The target is the Cupin 2 conserved barrel domain protein from Paraburkholderia atlantica.

Target sequence: MSNLTHDARATVIKVRPEREMATMQRLPYFVGISARTAGTTSLSMYMVVVPPGGHAEPHYHADYETAIYMLEGRIETRYGPGLRESVITGPGDFLFIPPGVPHQPFNLDANAAARAIVARNQANEHERVVPYDPSVDA

Starting binder sequence: MKTKAEKVNDLILQFMDSFDDFLDKYLPDLTEEEYDKASVLYSNTEDDLFPIFYATKNPDYSDKDYEESVKYINKQLEKLRSLR

Predicted starting complex, target first:
């Protein structure tokens, strides 16, 4: 039985990611805060890059909340049953995605990357995705 | 009675749950090298699981496709188990 939490007497920790993590659904990401990098018990935070014209596959997260803050570029997020709903976010926008809501992000700019901060109420830096087939809700 | 597609989807979720269990049990004691190895295994497997998931939705999904899917996922579960 391992305890992953830091003692409450632990100090302030600065993290600067030194390298890109292995692609999460073919999207580069840079881990900032996690159980591994900072000893968190309840949260993680990373920067994701969506390459020009890039996208992720349809998916959802069964057990945790996702908060996103857009740094650069614009992302269309298709969401909900059948991915029929859509929202566009750009620099300065916040986006919240509840657990269980299917979604798929798209960078519609063929010439520029988009960058966002992603935070989750999960300490593990690996995103757990459940694949989603939008045709089941058509 | 579960279909072949449902059985494959259960195995996909089992792999993902097993990785979470691996980290819950071992993360505080992993070296950086051990963590990197587990991370690469997970990321590569996740990339492969999406095409497998979508193949189960194809009307042409064959018994051979099923057997290959099960074999692959069980192989990845064994790799994860051997990282202890």
């Amino acid at each position: 039985m391992s305890n992953l939490t830091h003692d409450a007497r632990a100090t302030v920790i600065k993290v600067r990611p030194e390298r890109e993590m292995a692609t999460m659904q073919r999207l580069p990401y840079f881990v900032g805060i996690s159980a591994r990098t900072a000893g968190t018990t309840s949260l993680s935070m990373y920067m994701v890059v969506v390459p020009p014209g890039g996208h992720a596959e349809p998916h959802y997260h069964a057990d945790y909340e996702t908060a996103i803050y857009m740094l650069e570029g614009r992302i269309e997020t298709r969401y909900g049953p059948g991915l029929r709903e859509s929202v566009i976010t750009g620099p300065g926008d916040f986006l919240f995605i509840p657990p269980g809501v299917p979604h798929q992000p798209f960078n519609l700019d063929a010439n520029a990357a988009a960058r966002a901060i992603v935070a989750r109420n999960q300490a593990n830096e690996h995103e757990r995705v459940v694949p989603y087939d939008p045709s089941v809700d058509a | 009675m579960k279909t072949k597609a449902e059985k494959v989807n259960d195995l996909i979720l089992q792999f993902m749950d097993s990785f979470d269990d691996f980290l819950d049990k071992y993360l505080p004691d992993l070296t950086e090298e051990e963590y990197d190895k587990a991370s690469v295994l997970y990321s590569n497997t996740e990339d492969d699981l999406f095409p497998i998931f979508y193949a189960t939705k194809n009307p042409d999904y064959s018994d051979k496709d099923y057997e290959e899917s099960v074999k692959y996922i069980n192989k990845q579960l064994e790799k994860l188990r051997s990282l202890r």

All structures and binding effects described here are model predictions, and experiments might show otherwise.

Round 1 applied D29S/K57R/Y61F to the starting binder. K57, on helix 2, lay against target D133, while D29 in helix 1 and Y61 in a loop had no lasting contact. The predicted effect was positive, and this became the baseline. R57 added a salt bridge to D133, and binder S43 and Y54 gained hydrogen bonds to the target's T23 backbone and E57. Arginine's broad charged group plausibly suited the aspartate, though the other replacements may have contributed.

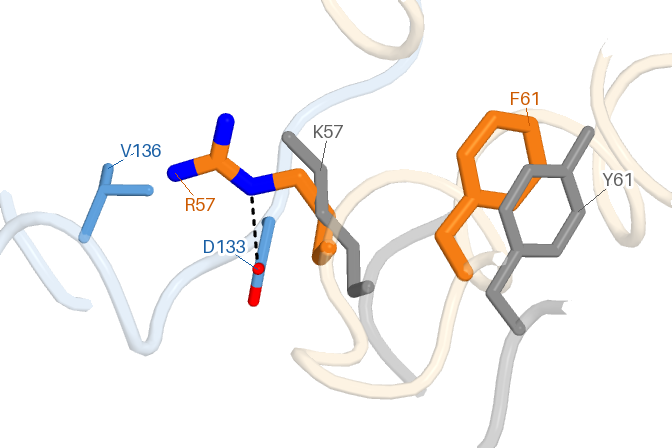
K57R and Y61F near target D133 and V136, with old side chains gray, new ones orange and target residues blue. In every panel, a dashed line is a polar contact in that particular model; some don't hold up in repeat predictions, and the text doesn't count them.

Round 2 tried M16Y/E32D/R57K. M16, on helix 1, grazed target H126, R128 and V129; on helix 2, E32 formed a salt bridge with target R19, as R57 did with D133. The variant ranked worse. It could not be placed reliably on the target, perhaps because the shorter aspartate and the lysine weakened those charge pairs.

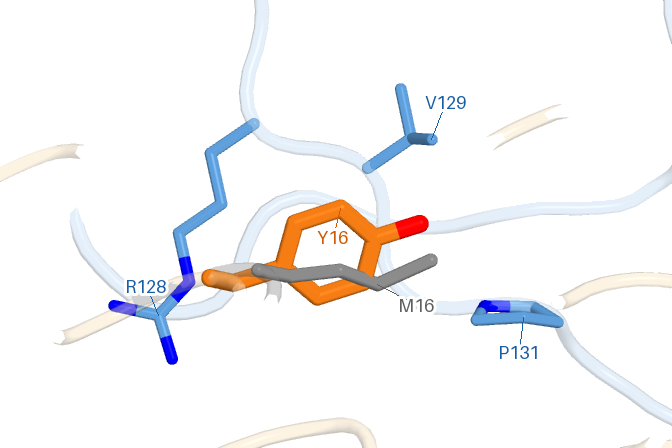
M16Y beside target R128, V129 and P131.

Round 3 repeated M16Y/R57K with E32 intact, again altering the light contact around target R128 and the bridge to D133. Predicted affinity fell. This time a pose emerged, suggesting that E32D had unsettled the previous one. Y16 rested against R128, but K57 touched D133 without a salt bridge, and the hydrogen bonds gained in round 1 disappeared.

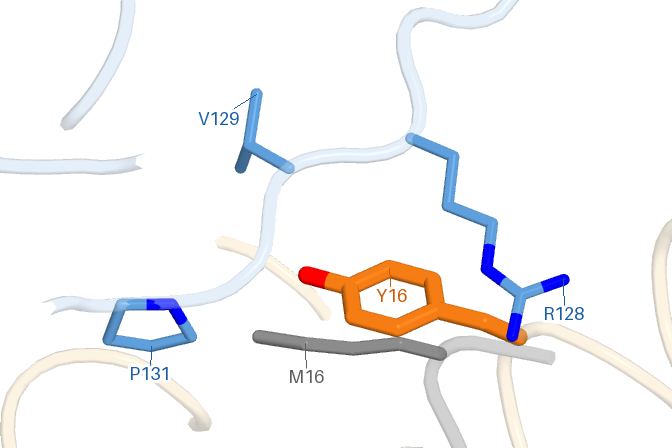
M16Y with target R128, V129 and P131.

Round 4 combined M16Y with Y42K/E46H on helix 2. Y42 had stacked against and hydrogen-bonded to target H126, while E46, like M16, only brushed the target, at Q25, E127 and V129. The design was expected to be a stronger binder and became the baseline. Y16 lay against R128 and V129, H46 against R26 and V129, and K42 bonded to the E127 backbone. Rings probably filled these loose sites better, and Y16's presence here made R57K the likelier liability in round 3.

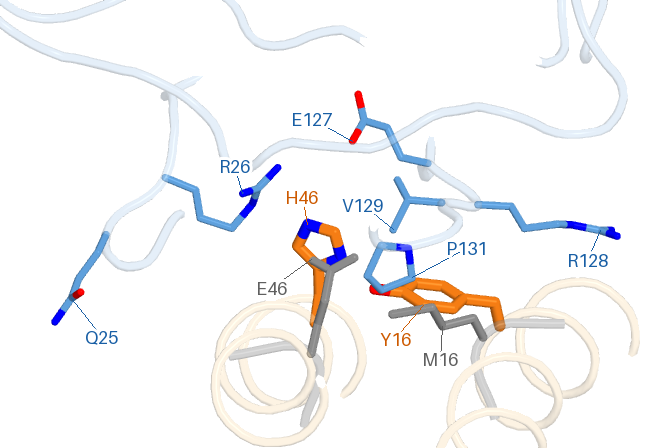
E46H and M16Y among target Q25, R26, E127, R128, V129 and P131.

Round 5 introduced K42H/D47Y on helix 2. K42 bonded to the target's E127 backbone, and D47 touched M24 and bonded to the Q25 backbone. Predicted affinity rose, and both replacements were carried forward. H42 kept the backbone bond while nestling against H126 and E127, and Y47 spread over Q25 and R26. Binder L30, D36 and S39 also gained contacts, although Y35 lost its bond to H126. The added ring surface may have seated the helix more fully.

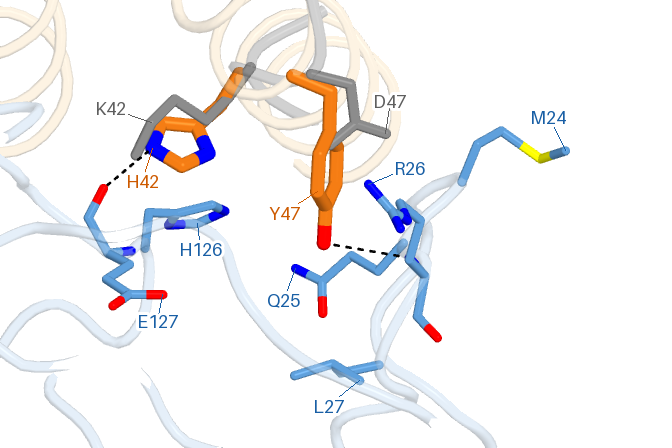
D47Y and K42H near target M24, Q25, R26, L27, H126 and E127.

Round 6 tested L27F/Y35R/Y47F. L27, on helix 1, touched target A35 and R36. On helix 2, Y35 lay against R36 and H126 and bonded to E125, and Y47 covered Q25 and R26. The variant ranked far worse, with no dependable binding pose. An arginine beside target R36 could have been repelled, but the replacements were not separated.

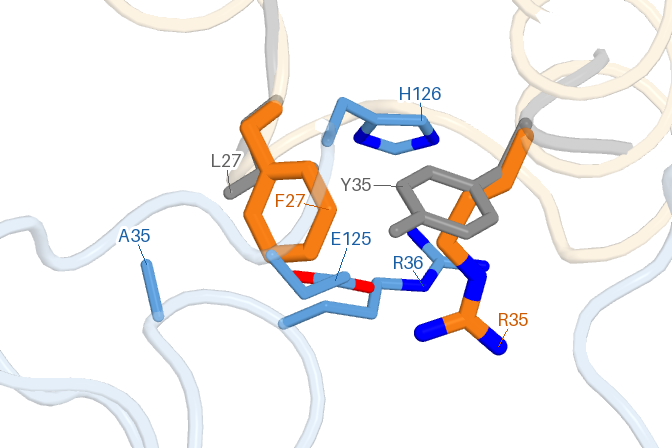
L27F and Y35R, overlaid on the baseline pose, near target A35, R36, E125 and H126.

Round 7 made Y16H/F19W/L23V along helix 1, where the old residues met target R128 and V129, H126, and N124, respectively. The predicted effect was strongly negative. W19 and V23 kept their partners, but H16 reached only R128. Binder I12, L13 and D20 lost contacts with target P131, V130 and N124, suggesting that the altered side-chain sizes disturbed the seating of helix 1.

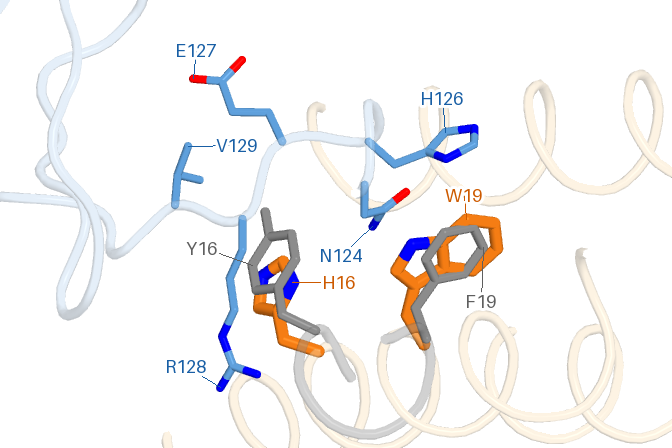
Y16H and F19W beside target N124 and H126 through V129.

In round 8, L23K/T31S/R57F changed the leucine against target N124, a loop threonine skimming R36, and the arginine paired with D133. Predicted affinity fell sharply, and the binder's placement became uncertain. Phenylalanine cannot form a salt bridge, and lysine put a charge at a formerly nonpolar position; either could have been costly.

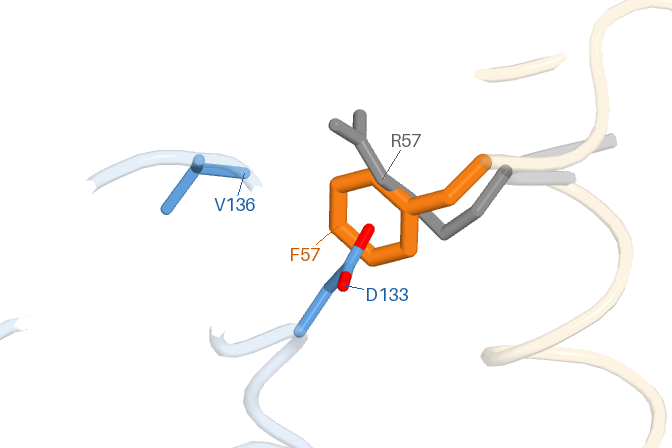
R57F, overlaid on the baseline pose, near target D133 and V136.

Round 9 brought L13E/S39T/F53N. L13, on helix 1, touched target V130; on helix 2, S39 hydrogen-bonded to H126 and F53 covered P131, Y132 and D133. The result was expected to be a much weaker binder. No trustworthy pose was found. Polar groups at 13 and 53 presumably suited the valine and proline poorly, and threonine's extra methyl may have crowded position 39.

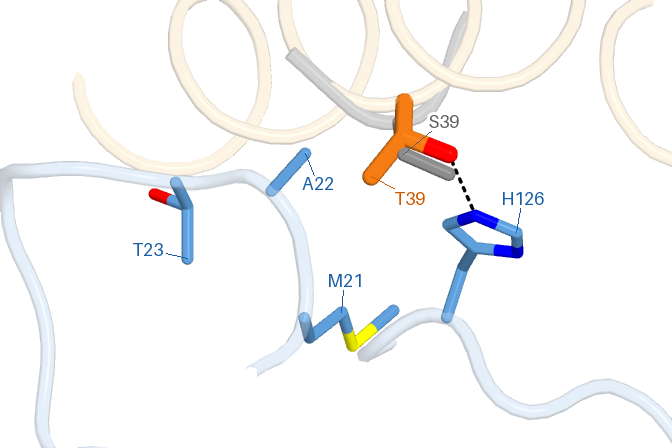
S39T among target M21, A22, T23 and H126.

Round 10 paired S18I, at a helix 1 position without stable target contact, with S39F, at the serine bonded to target H126. It ranked far worse, and the complex could not be modelled with confidence. Phenylalanine removed the hydroxyl and probably needed more room than the site offered.

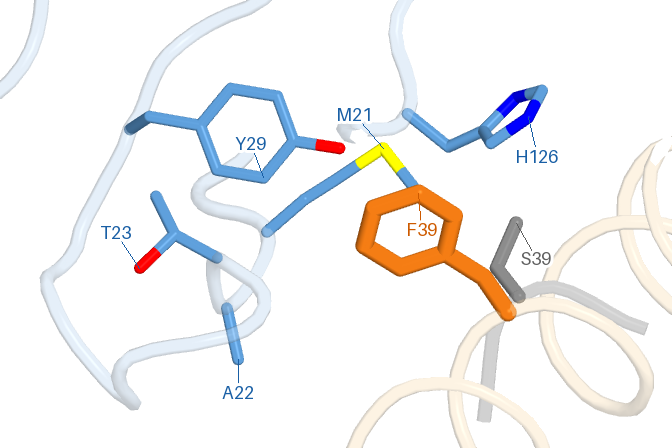
S39F among target M21, A22, T23, Y29 and H126.

Round 11 examined F19Q/H46F/F50H. F19 rested against target H126, H46 against V129, and F50, on helix 2, against E57, V129 and P131. The predicted effect was strongly negative, leaving the pose unresolved. Making both phenylalanine positions more polar may have sacrificed hydrophobic contact that F46 could not restore.

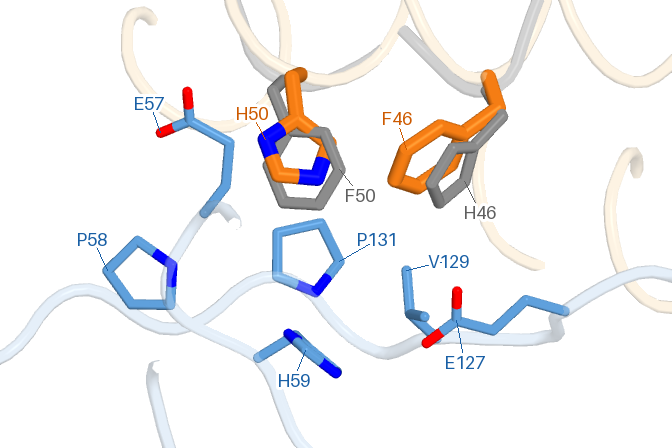
F50H and H46F, overlaid on the baseline pose, near target E57, P58, H59, E127, V129 and P131.

The replacements in round 12 were L23I/S43N/F50V. L23 touched target N124, S43 on helix 2 touched T23 and bonded to the M24 backbone, and F50 spanned E57, V129 and P131. Predicted affinity dropped steeply, without a credible pose. Valine was probably too short to cover the same patch, and asparagine may have fitted poorly against the target's backbone.

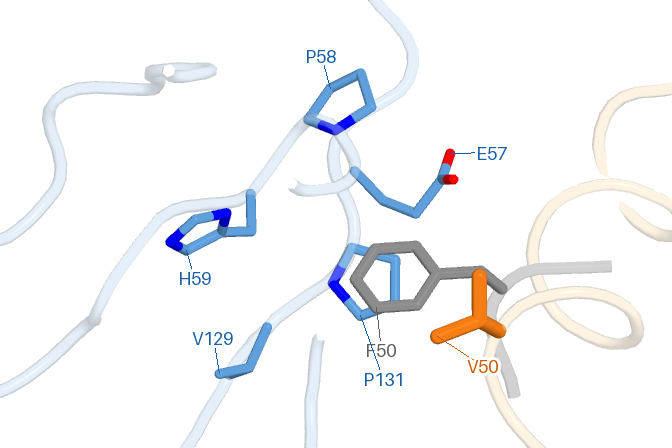
F50V beside target E57, P58, H59, V129 and P131.

Round 13 used Y47D/Y54A on helix 2, replacing the tyrosine over target Q25 and R26 and the one that touched and bonded to target E57. The variant ranked far worse. D47 recovered its bond to the Q25 backbone, but A54 made no lasting contact, and binder I12, L13 and L23 lost theirs. Removing both rings seemed to loosen helix 1 as well.

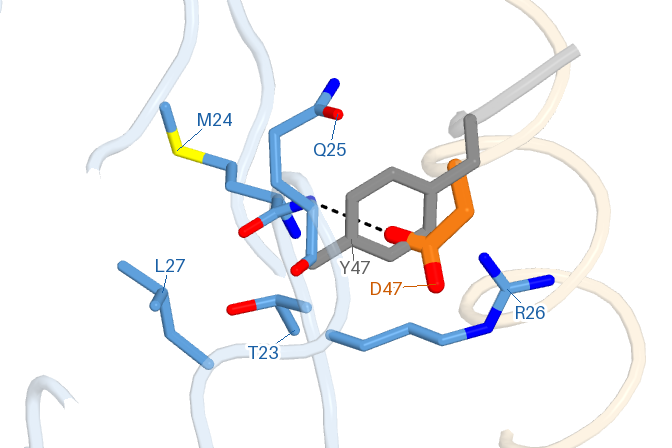
Y47D alongside target T23 through L27.

Round 14 tried L30M/F50Q/R57Q. The loop residue L30 bonded through its backbone to target R36, F50 covered E57, V129 and P131, and R57 paired with D133. A much weaker binder was expected. M30 lost contact, Q50 retained only V129, and Q57 merely brushed Y132 and P134, while binder I12, L13 and L23 again disengaged. Glutamine apparently substituted for neither the ring nor the charge.

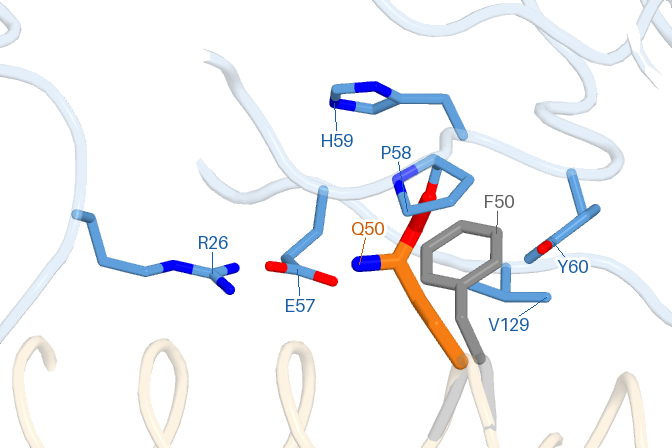
F50Q, with the old binder overlaid on the new pose, near target R26, E57, P58, H59, Y60 and V129.

Round 15 tested D36S/F50Y. D36, on helix 2, formed a salt bridge with target R19 and touched A22, while F50 occupied the patch around V129. Predicted affinity fell. S36 had no persistent partner, and Y50 kept E57 and P131 but lost V129. Binder L23, L30 and V40 also shed contacts. Either the missing charge or the added hydroxyl could have been responsible.

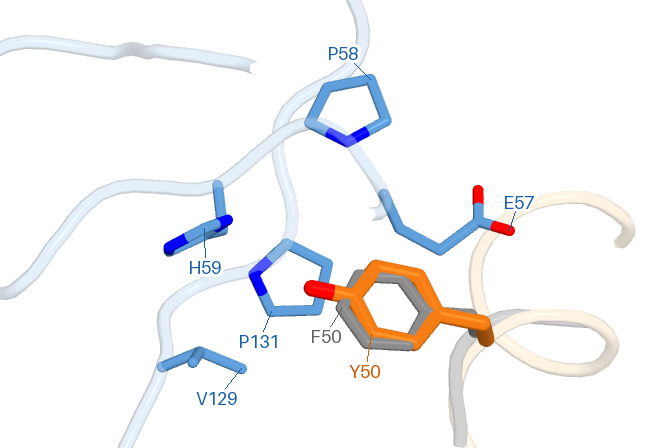
F50Y beside target E57, P58, H59, V129 and P131.

Round 16 joined P28A, at a helix 1 proline with no regular target partner, to S39F, at the serine bonded to target H126. The predicted effect was strongly negative, and no reliable pose emerged. The resemblance to round 10 pointed toward crowding by F39, although it was never tested alone.

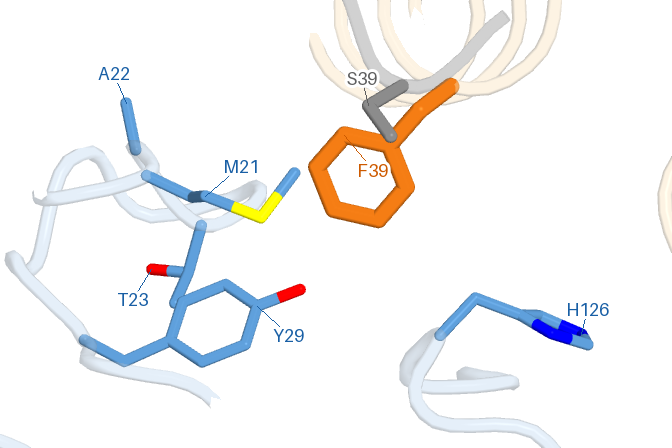
S39F near target M21, A22, T23, Y29 and H126.

Round 17 combined P28A, still outside the interface, with H46E, which replaced the histidine against target V129. It ranked far worse. E46 touched M24 and V129, and binder Y16 and Y47 gained contacts, while L23, L30 and D36 lost some. These mixed changes did not explain so large a decline; glutamate near target E127, or a change in the binder's shape without proline, might have contributed.

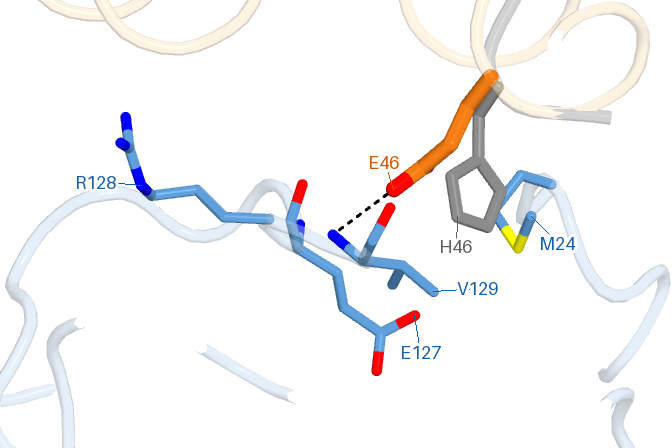
H46E near target M24, E127, R128 and V129.

Round 18 made H42Y/R57K/N58S. H42 lay against target H126 and E127, R57 paired with D133, and the loop residue N58 had no stable contact. Predicted affinity fell substantially. Y42 kept H126 and the E127 backbone bond but no longer rested against E127, and binder L30 and S39 lost contacts. K57 again lacked the salt bridge, a plausible part of the cost.

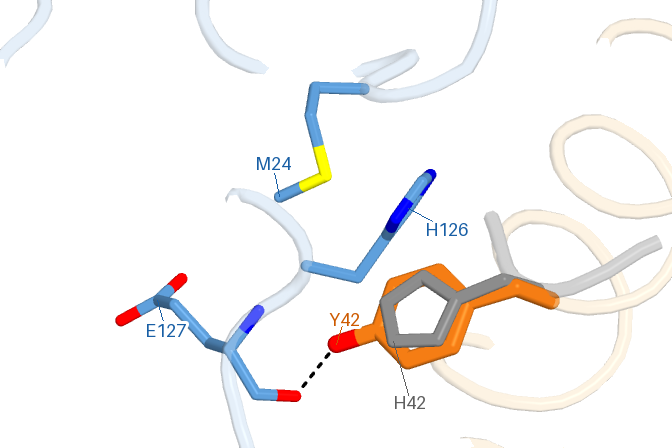
H42Y beside target M24, H126 and E127.

Round 19 introduced F19Y/Y35D/R57G. F19 touched target H126, Y35 lay against R36 and H126 while bonding to E125, and R57 paired with D133. The design was expected to be a far weaker binder and could not be positioned with confidence. Aspartate removed a ring and placed a like charge near E125, while glycine abolished the salt bridge and may have destabilized the helix end.

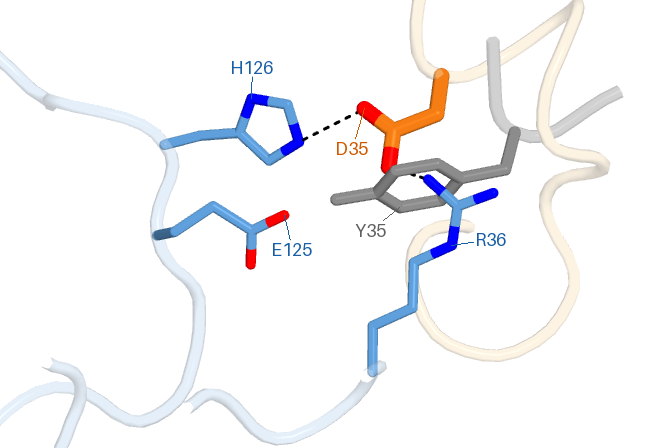
Y35D near target R36, E125 and H126.

The best design overall came from round 5 and carried M16Y/D29S/Y42H/E46H/D47Y/K57R/Y61F relative to the start. It ranked far better than the starting binder, with a confidently modelled interface.

Final binder sequence: MKTKAEKVNDLILQFYDSFDDFLDKYLPSLTEEEYDKASVLHSNTHYDLFPIFYATRNPDFSDKDYEESVKYINKQLEKLRSLR

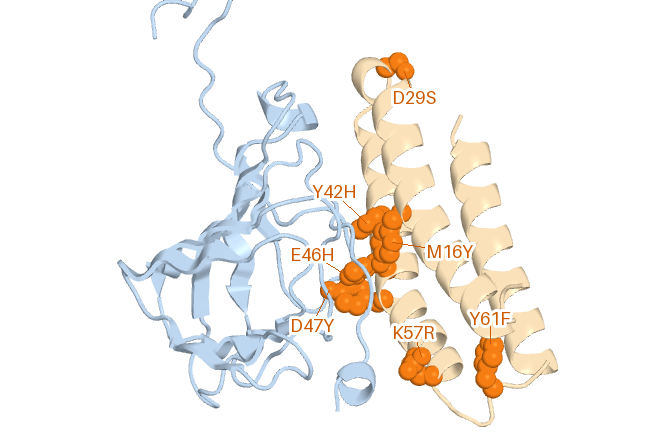
The final complex, with the target pale blue, the binder pale orange and side chains that differ from the start shown as orange spheres.

Against this target, the predictions favor two helices that lay rings and nonpolar side chains along the loop from N124 to D133. On the binder, I12 and L13 meet target P131 and V130, Y16 covers R128 and V129, and F19 and L23 meet H126 and N124. Helix 2 supplies Y35 and H42 around target H126, H46 at V129, and phenylalanines at 50 and 53 around P131. Binder Y47 covers target Q25 and R26, and Y54 bonds to target E57.

Complementary charges are favored around these contacts: arginine at binder position 57 for target D133, E32 and D36 for target R19, and D17 and D20 for target R128. Small serines at binder positions 39 and 43 appear to suit the close approach to target H126 and the M24 backbone.

The predictions argue against bulk at 39, smaller or more polar residues at 50, charged replacements for Y35, and giving up arginine at 57, even for lysine. Because every round changed several residues together, these preferences are inferences from combinations.